# Tuning a minibinder against a bacterial peptidase C39-like protein

Target, a bacterial peptidase C39-like domain-containing protein: MNRKILPVKPISQLFPIPMVMGCEGVSAAMMLQYNNQHIPATEIMRHWPTHPNNPHKGYVGHHLFIKLGNYHQTIFPEAYVPFLQKYNPNIVDGTGKSLEDLKGIIDQGQPVLIYHTNLGSKPLLRVFRFDNKPAKQVSNIHVTLLIGYDDYYYYYRSTLESYSSWPSFTCHHSKSQTNY

Starting binder, 94 residues: SQKLSEKQMKLLFEAQMMIRQLNEMIDFDEVADEDDDDDDYPEEVTPEDLEDMIKELLDFAKKNKGSKDLETKRRLYRLAKRVNYGIKKIYEGQ

The predicted pose of the binder on its target:
Amino acid sequence: MNRKILPVKPISQLFPIPMVMGCEGVSAAMMLQYNNQHIPATEIMRHWPTHPNNPHKGYVGHHLFIKLGNYHQTIFPEAYVPFLQKYNPNIVDGTGKSLEDLKGIIDQGQPVLIYHTNLGSKPLLRVFRFDNKPAKQVSNIHVTLLIGYDDYYYYYRSTLESYSSWPSFTCHHSKSQTNY
Amino acid sequence: SQKLSEKQMKLLFEAQMMIRQLNEMIDFDEVADEDDDDDDYPEEVTPEDLEDMIKELLDFAKKNKGSKDLETKRRLYRLAKRVNYGIKKIYEGQ
Repeated sequence: MNRKILPVKPISQLFPIPMVMGCEGVSAAMMLQYNNQHIPATEIMRHWPTHPNNPHKGYVGHHLFIKLGNYHQTIFPEAYVPFLQKYNPNIVDGTGKSLEDLKGIIDQGQPVLIYHTNLGSKPLLRVFRFDNKPAKQVSNIHVTLLIGYDDYYYYYRSTLESYSSWPSFTCHHSKSQTNY
Repeated sequence: SQKLSEKQMKLLFEAQMMIRQLNEMIDFDEVADEDDDDDDYPEEVTPEDLEDMIKELLDFAKKNKGSKDLETKRRLYRLAKRVNYGIKKIYEGQ
């Protein structure tokens, strides 16, 4: 059986608050921690770029609570990767990579921050307004850290799930790492 | 610093799930512009203050489940916004 699971230490999304909206920050904190940079998720989320309604330009809303109205409350790699590169310049945008490419990144000893549907559910499409322009997007996204695979499963956030929908956005550390 | 108890953390999680559900069911953009400056928000929020804000939201939402009345939507918006303010004050103070 072909199997690789990276020894990524988990970081709780429940502290200091049950953060239903904190998945982007916690996932990045785990990726940085795996690469020997210990940046708290709260520091990441306190300093990342923000935008009123366009996640291509910054985090929409606040990481601690739900922004009321028709908003896509997330941050996409176009804004997130340049910010994360201030902590670690080897972080790169991996959007558009195939599942086989993601296995290759895992094989080189690097986890992948991925955007996928909640619990692998079917995509739910909504029309948001990004800078006053309609934008049709998958609304039921969750951001996690892909850490492994075998012949049957992908492994992320220390839970076992199969993918029913493709991750559309990713980022990862570009330098291979010797496994510990 | 001010810490929530386990009971208060559970209530906060329940409130966040309720607000998420309300935000999916109700077009809050319909009511967002009408009353933003009318509410008095306390400068400081204790864990007990946040708990009271949460209970008021949850009690009102449960009593008015399924209502499509515009005034009910406006009050749900104001109560949810007040809880969001309380969350912000608690966690900015840590």

The site consisted mostly of two target loops. One ran from L14 to M21 and included P16, I17, P18 and V20. The other ran from H62 to G69, exposing the nonpolar side chains of L64, F65, I66 and L68 along with backbone groups available for hydrogen bonding. The binder met these loops with helix 1, helix 3 and the loop residues F28 and D29.

All structures and changes in binding described here were predicted by computation, and none was measured. Each candidate was built on and compared with the template, meaning the best design up to that point.

## Helices 1 and 3 across the target loops

The first candidate, N84R, was predicted to diminish binding greatly. In helix 3, the binder's N84 had rested against target F65 and hydrogen-bonded to the backbone of I66. Arginine kept F65 and reached L68, but lost the hydrogen bond. A short amide probably fitted the distance to that backbone better than a long, charged side chain set among nonpolar residues.

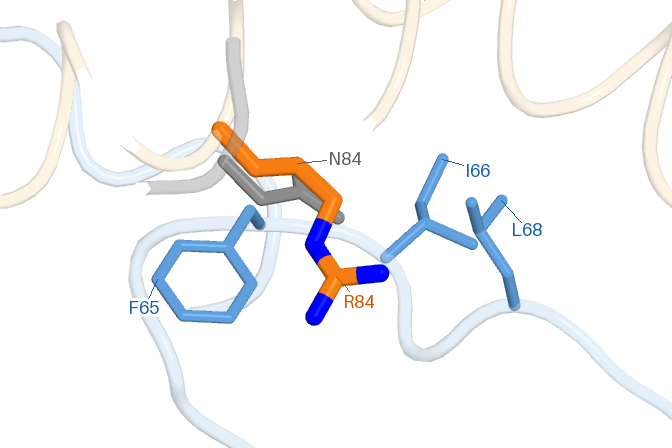
N84R beside target F65, I66 and L68, with the old side chain in gray, the new one in orange and target residues in blue. Each close-up shows one of several predicted models, with close polar atoms joined by dashes; the text counts only contacts that most of the models share.

With M9L+Q16K+N23I, all in helix 1, predicted binding fell sharply. The binder's N23 had hydrogen-bonded to the backbone of target K67 and G69, which an isoleucine side chain cannot do, and I23 lay against R126 instead. L9 traded target I17 and P18 for L14, while K16 kept V20 and added M21. The binder moved on the target, separating its N84 from F65 and its I87 from L64. The new contacts apparently did not make up for the old ones.

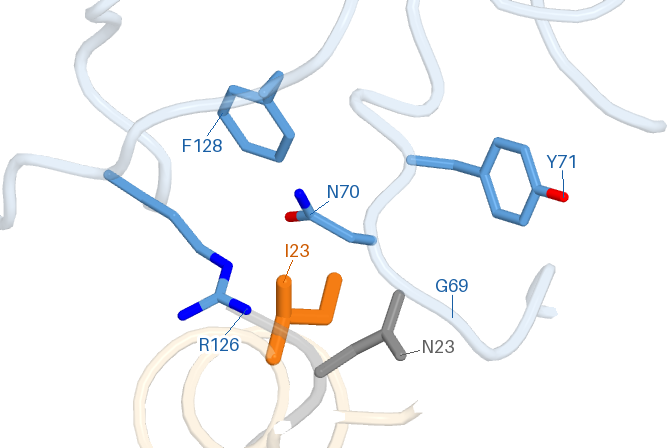
N23I near target G69, N70, Y71, R126 and F128, with the old binder overlaid on the new pose.

L12F+F28M+Y91A was predicted to diminish binding. F12 in helix 1 covered target P18 and V20, where leucine had only grazed P18. However, M28 hardly reached target L68, on which phenylalanine had rested. A91 in helix 3 kept L64 but gave up tyrosine's packing and hydrogen bond at target P16. Losing both rings may have outweighed the ring gained, though the changes were not tested separately.

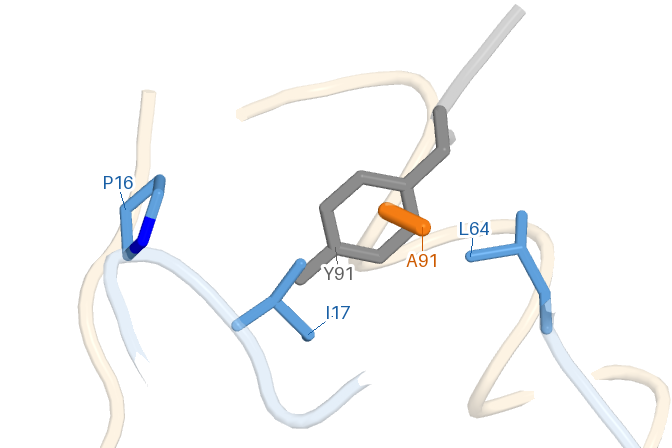
Y91A with target P16, I17 and L64.

## The C-terminal tail

Q94Y was predicted to boost binding. The binder's last residue had made no lasting contact as glutamine. As tyrosine it lay against target I17, and its backbone hydrogen-bonded to H63. The binder's Q16 also gained a hydrogen bond to the backbone of target P18. The ring probably helped by covering exposed nonpolar surface at the edge of the site. This candidate became the template.

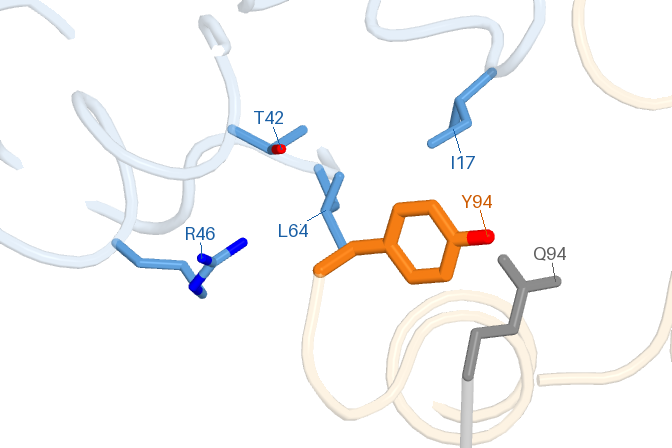
Q94Y among target I17, T42, R46 and L64, with the old binder overlaid on the new pose.

## Along the P18 and F65 patches

For M17E+D29Y+N84V, the prediction was greatly diminished binding. The binder's M17 had only brushed target V20, D29 had touched G69 and hydrogen-bonded to the backbone of N70, and N84 had bonded to the backbone of I66. The candidate could not be placed reliably on the target, so its contacts offered no explanation. Valine's inability to form a side-chain hydrogen bond was one possible cause.

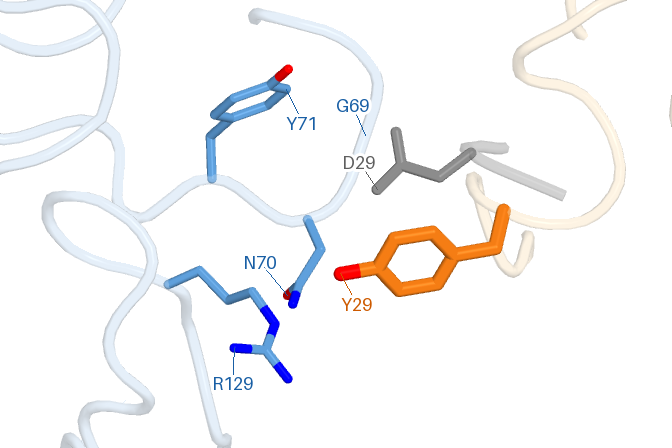
D29Y near target G69, N70, Y71 and R129, with the candidate overlaid on the template's pose.

L12K+F13Q+I87M brought a large drop in predicted binding. K12 stayed on target P18 and added a hydrogen bond to its backbone, while Q13 touched P18 in place of phenylalanine's L14 and V20. In helix 3, M87 kept target F65 but lost L64. The hydrogen bonds from the binder's Q16 and Y94 also disappeared. Placing polar side chains over a nonpolar patch may have contributed.

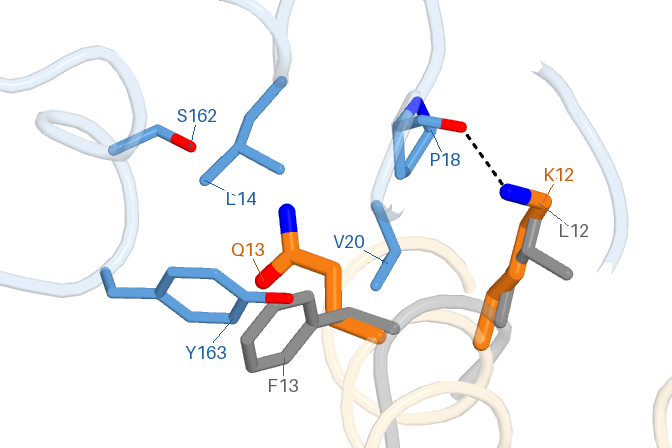
F13Q and L12K with target L14, P18, V20, S162 and Y163.

Q16F+F28Y+I87L was also predicted to diminish binding substantially. F16 lay on target M21 and I66, giving up glutamine's contact with V20 and its hydrogen bond to P18. Y28 moved from target L68 to G69, and L87 barely reached L64 and F65. The binder settled in a different position, without the hydrogen bonds from its D29 and Y94. Even the conservative changes did not preserve the packing, although the bulky F16 could have displaced them.

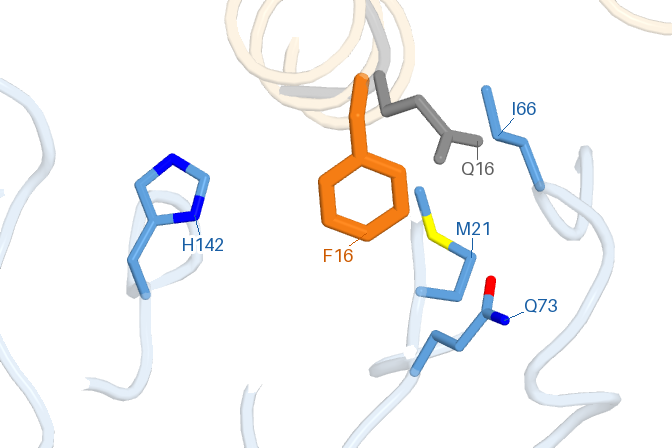
Q16F near target M21, I66, Q73 and H142, with the old binder overlaid on the new pose.

Predicted binding dropped steeply with N23L+Y77W+K88R. In helix 3, W77 and R88 kept their predecessors' target partners, L68 and F65 respectively. L23 lost asparagine's hydrogen bonds to K67 and G69, and its own backbone bonded to target R126 instead. The binder's E24 gained a salt bridge to R126, but its F28 left L68. The contacts pointed to position 23 as the likeliest cause.

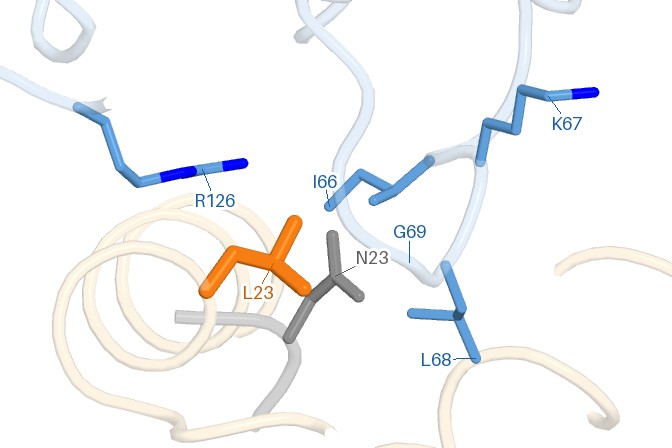
N23L with target I66, K67, L68, G69 and R126.

## The N-terminus and the flanks of the site

Q2N left predicted binding essentially unchanged. Neither amide made a lasting contact from the binder's N-terminal loop, so shortening the side chain had little to affect. The template retained Q2.

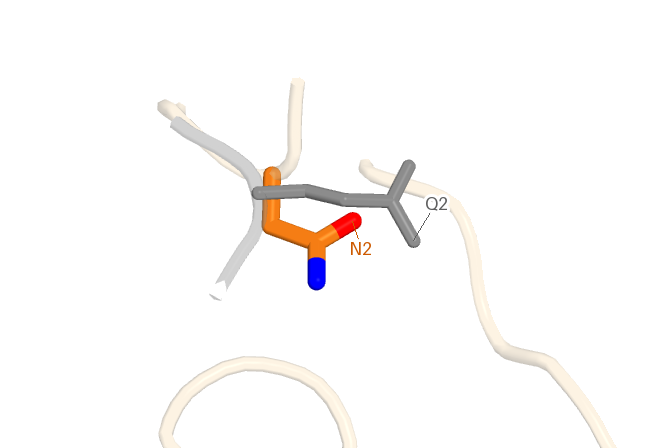
Q2N, with no target residue near enough to be drawn.

The combination K3L+F13L+K88L was predicted to boost binding. Position 3 stayed clear of the target, and L13 only skimmed target L14 and V20, which phenylalanine had covered. L88 kept lysine's contact with F65 and added H62, plausibly offering those rings a better nonpolar partner.

Elsewhere, the binder's Q16 gained contact with target F65 and switched its hydrogen bond from the backbone of P18 to that of I66. N23 gained packing on target G69, while the binder's D29 let go of G69 and N70. No individual change could be credited, and all three joined Q94Y in the new template.

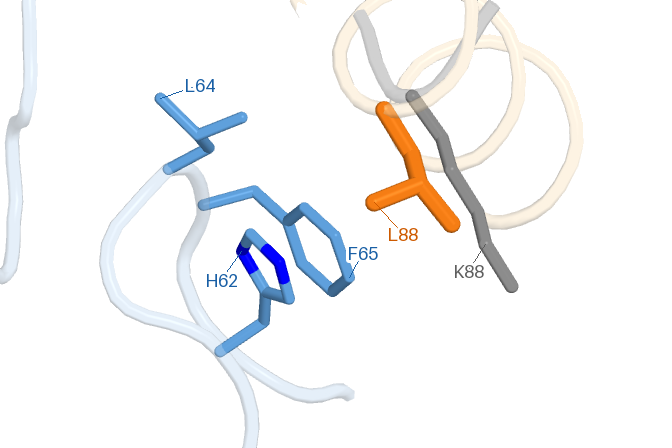
K88L beside target H62, L64 and F65.

## Around I66 and L68

Q16I+I19K+N23R was predicted to diminish binding markedly. I16 kept target V20 but lost F65 and the hydrogen bond to I66, and K19 scarcely touched I66, where isoleucine had packed. R23 lost the hydrogen bonds to K67 and G69 and brought its positive charge close to target R126. Both the missing bonds and charge repulsion were plausible causes.

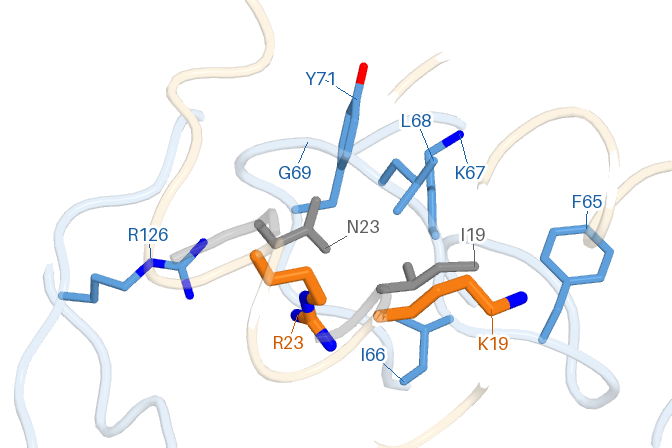
N23R and I19K with target F65, I66, K67, L68, G69, Y71 and R126.

L13R+F28H+Y91F lowered predicted binding. R13 made no persistent contact, though leucine had made little itself, and H28 shifted from target L68 to G69. F91 retained all of tyrosine's partners in this template: target I17, P18 and L64. The binder's Q16 lost F65 and its bond to I66. The losses at positions 16 and 28 seemed a likelier explanation than the missing hydroxyl at 91.

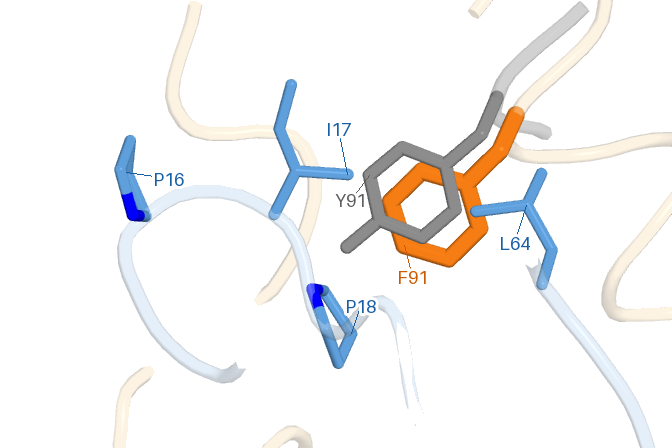
Y91F with target P16, I17, P18 and L64.

## The I17 edge and helix 3

Y94F made no appreciable difference to predicted binding. In this template the binder's Y94 lay on target I17 with its backbone bonded to R46, and phenylalanine did the same. That suggested the ring mattered and the hydroxyl was dispensable. Y94 stayed in the template.

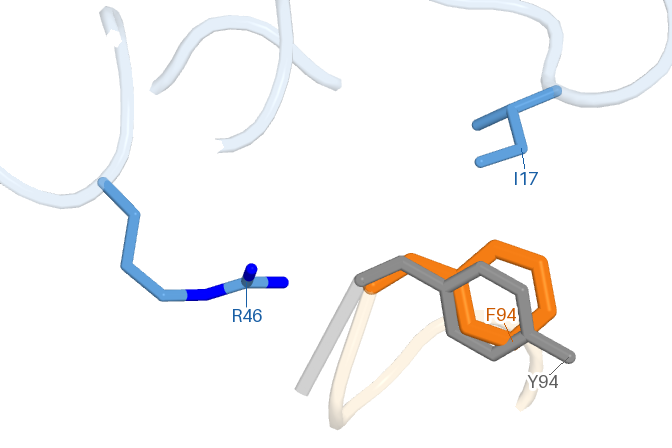
Y94F beside target I17 and R46.

I19F+N84V+Y91F was predicted to diminish binding. F19 kept target I66 and added L68, but V84 exchanged F65 and the hydrogen bond to I66 for contact with L68. F91 kept P18 while moving from I17 and L64 to F65. The binder's I87, L88 and Y94 also lost contacts. As with N84R, extra packing on L68 did not appear to replace the amide's bond.

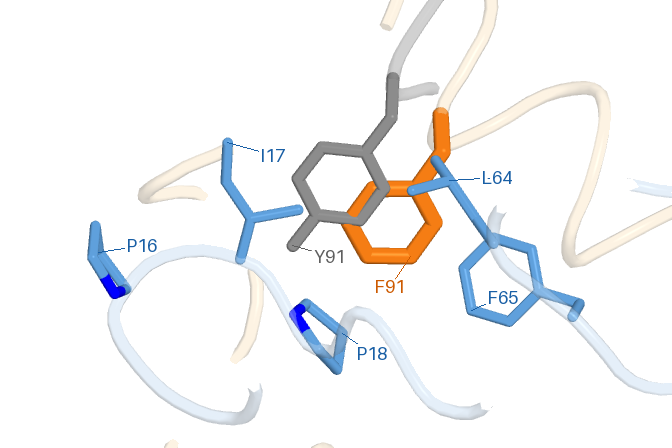
Y91F with target P16, I17, P18, L64 and F65.

## The I66 to G69 stretch

With S1T+N23R+I87Y, the model predicted greatly diminished binding. T1 just brushed target P16, where serine had made no lasting contact. Y87 extended beyond isoleucine's L64 contact to P18, V20 and F65, and hydrogen-bonded to the backbone of P18 and L64. R23 kept a bond to K67 but lost the one to G69, and again approached target R126. Either R23 outweighed the added contacts, or the larger ring at 87 carried a cost of its own.

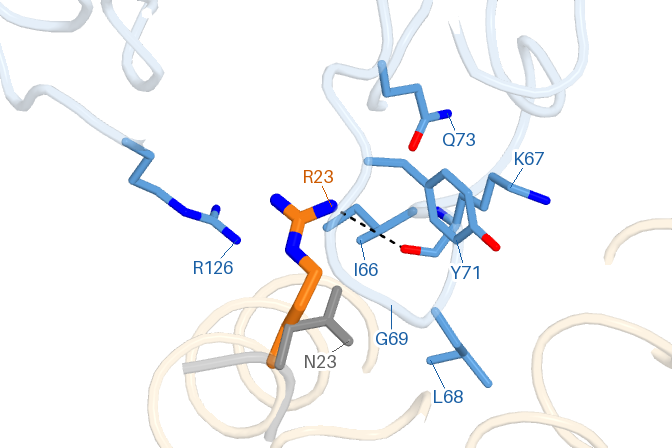
N23R among target I66, K67, L68, G69, Y71, Q73 and R126.

Predicted binding stayed about level with R20M. Both side chains lay against target I66 from helix 1, suggesting that arginine contributed through its hydrocarbon stem more than its charge. The template kept R20.

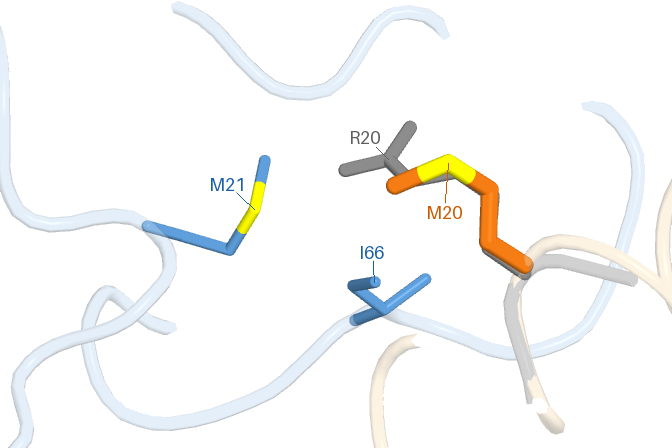
R20M next to target M21 and I66.

Y77L was predicted to diminish binding. The binder's Y77 had rested on target L68, which the smaller leucine hardly reached. The binder's K81 picked up contact with L68, but N23 lost its bond to target K67, and Q16 moved its bond from I66 to L64. The ring probably helped hold this loop in register with helix 1.

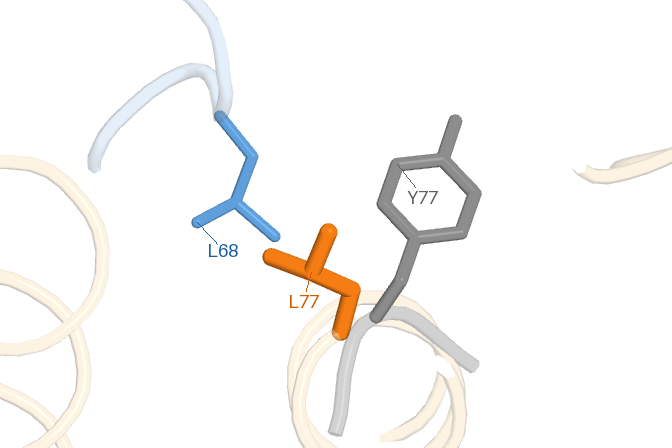
Y77L beside target L68.

N23M+A80M+Y91Q produced a large fall in predicted binding. M23 packed against target I66 and L68 without asparagine's hydrogen bonds, and M80 touched L68 as alanine had. Q91 bonded to the backbone of P18 and L64 but lost the ring's packing on I17 and P18. The whole binder shifted, pulling its Q16 off target F65 and its R20 off I66. The lost bonds at 23 and added bulk at 80 could both have contributed.

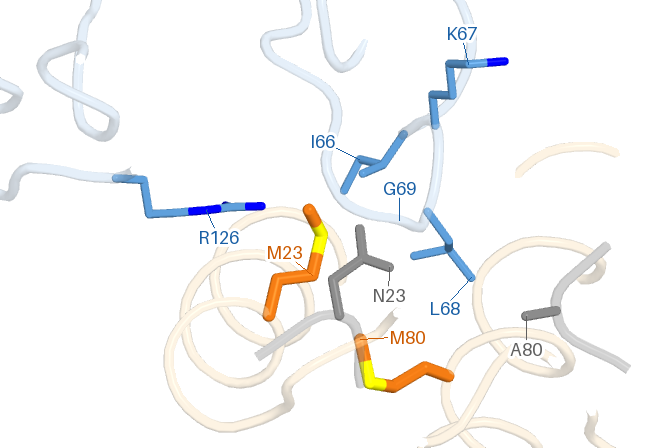
N23M and A80M with target I66, K67, L68, G69 and R126.

## What the target wants from a binder

The best design carried K3L+F13L+K88L+Q94Y. It was predicted to bind far better than the starting binder, with a confidently modelled interface.

Final binder: SQLLSEKQMKLLLEAQMMIRQLNEMIDFDEVADEDDDDDDYPEEVTPEDLEDMIKELLDFAKKNKGSKDLETKRRLYRLAKRVNYGILKIYEGY

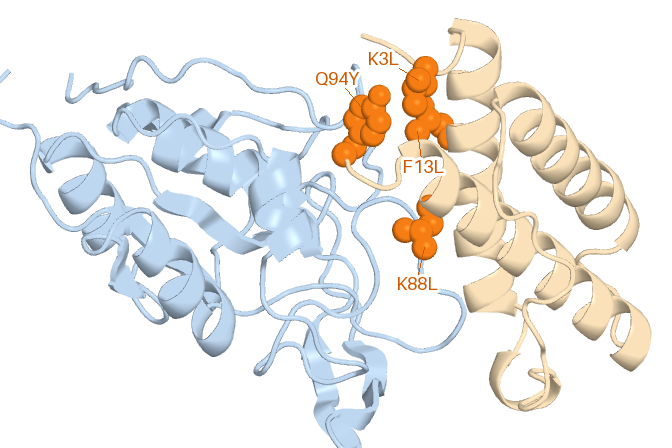
The final complex, with the target in pale blue, the binder in pale orange and side chains that differ from the start as orange spheres.

The predictions favored binder amides that hydrogen-bonded to the exposed backbone of the target's I66 to G69 stretch: Q16 and N84 to I66, and N23 to K67 and G69. Every candidate replacing one of these fared worse, although only N84 was changed on its own.

Around those bonds, the predictions favored close nonpolar packing. The binder's F28, Y77 and A80 surrounded target L68, with the clearest evidence for a large ring at 77. I19 and the stem of R20 covered target I66, and methionine served about equally well at 20. I87 and L88 met target L64, H62 and F65, while M9, L12 and Y91 covered P18. An aromatic residue at 94, either tyrosine or phenylalanine, extended the interface over target I17.

The predictions argued against trading the amides for hydrophobic or long basic side chains, bringing a positive charge near target R126, or shrinking the ring at 77. More tentatively, they disfavored giving up the rings at 28 and 91 or placing polar residues at 12 and 13.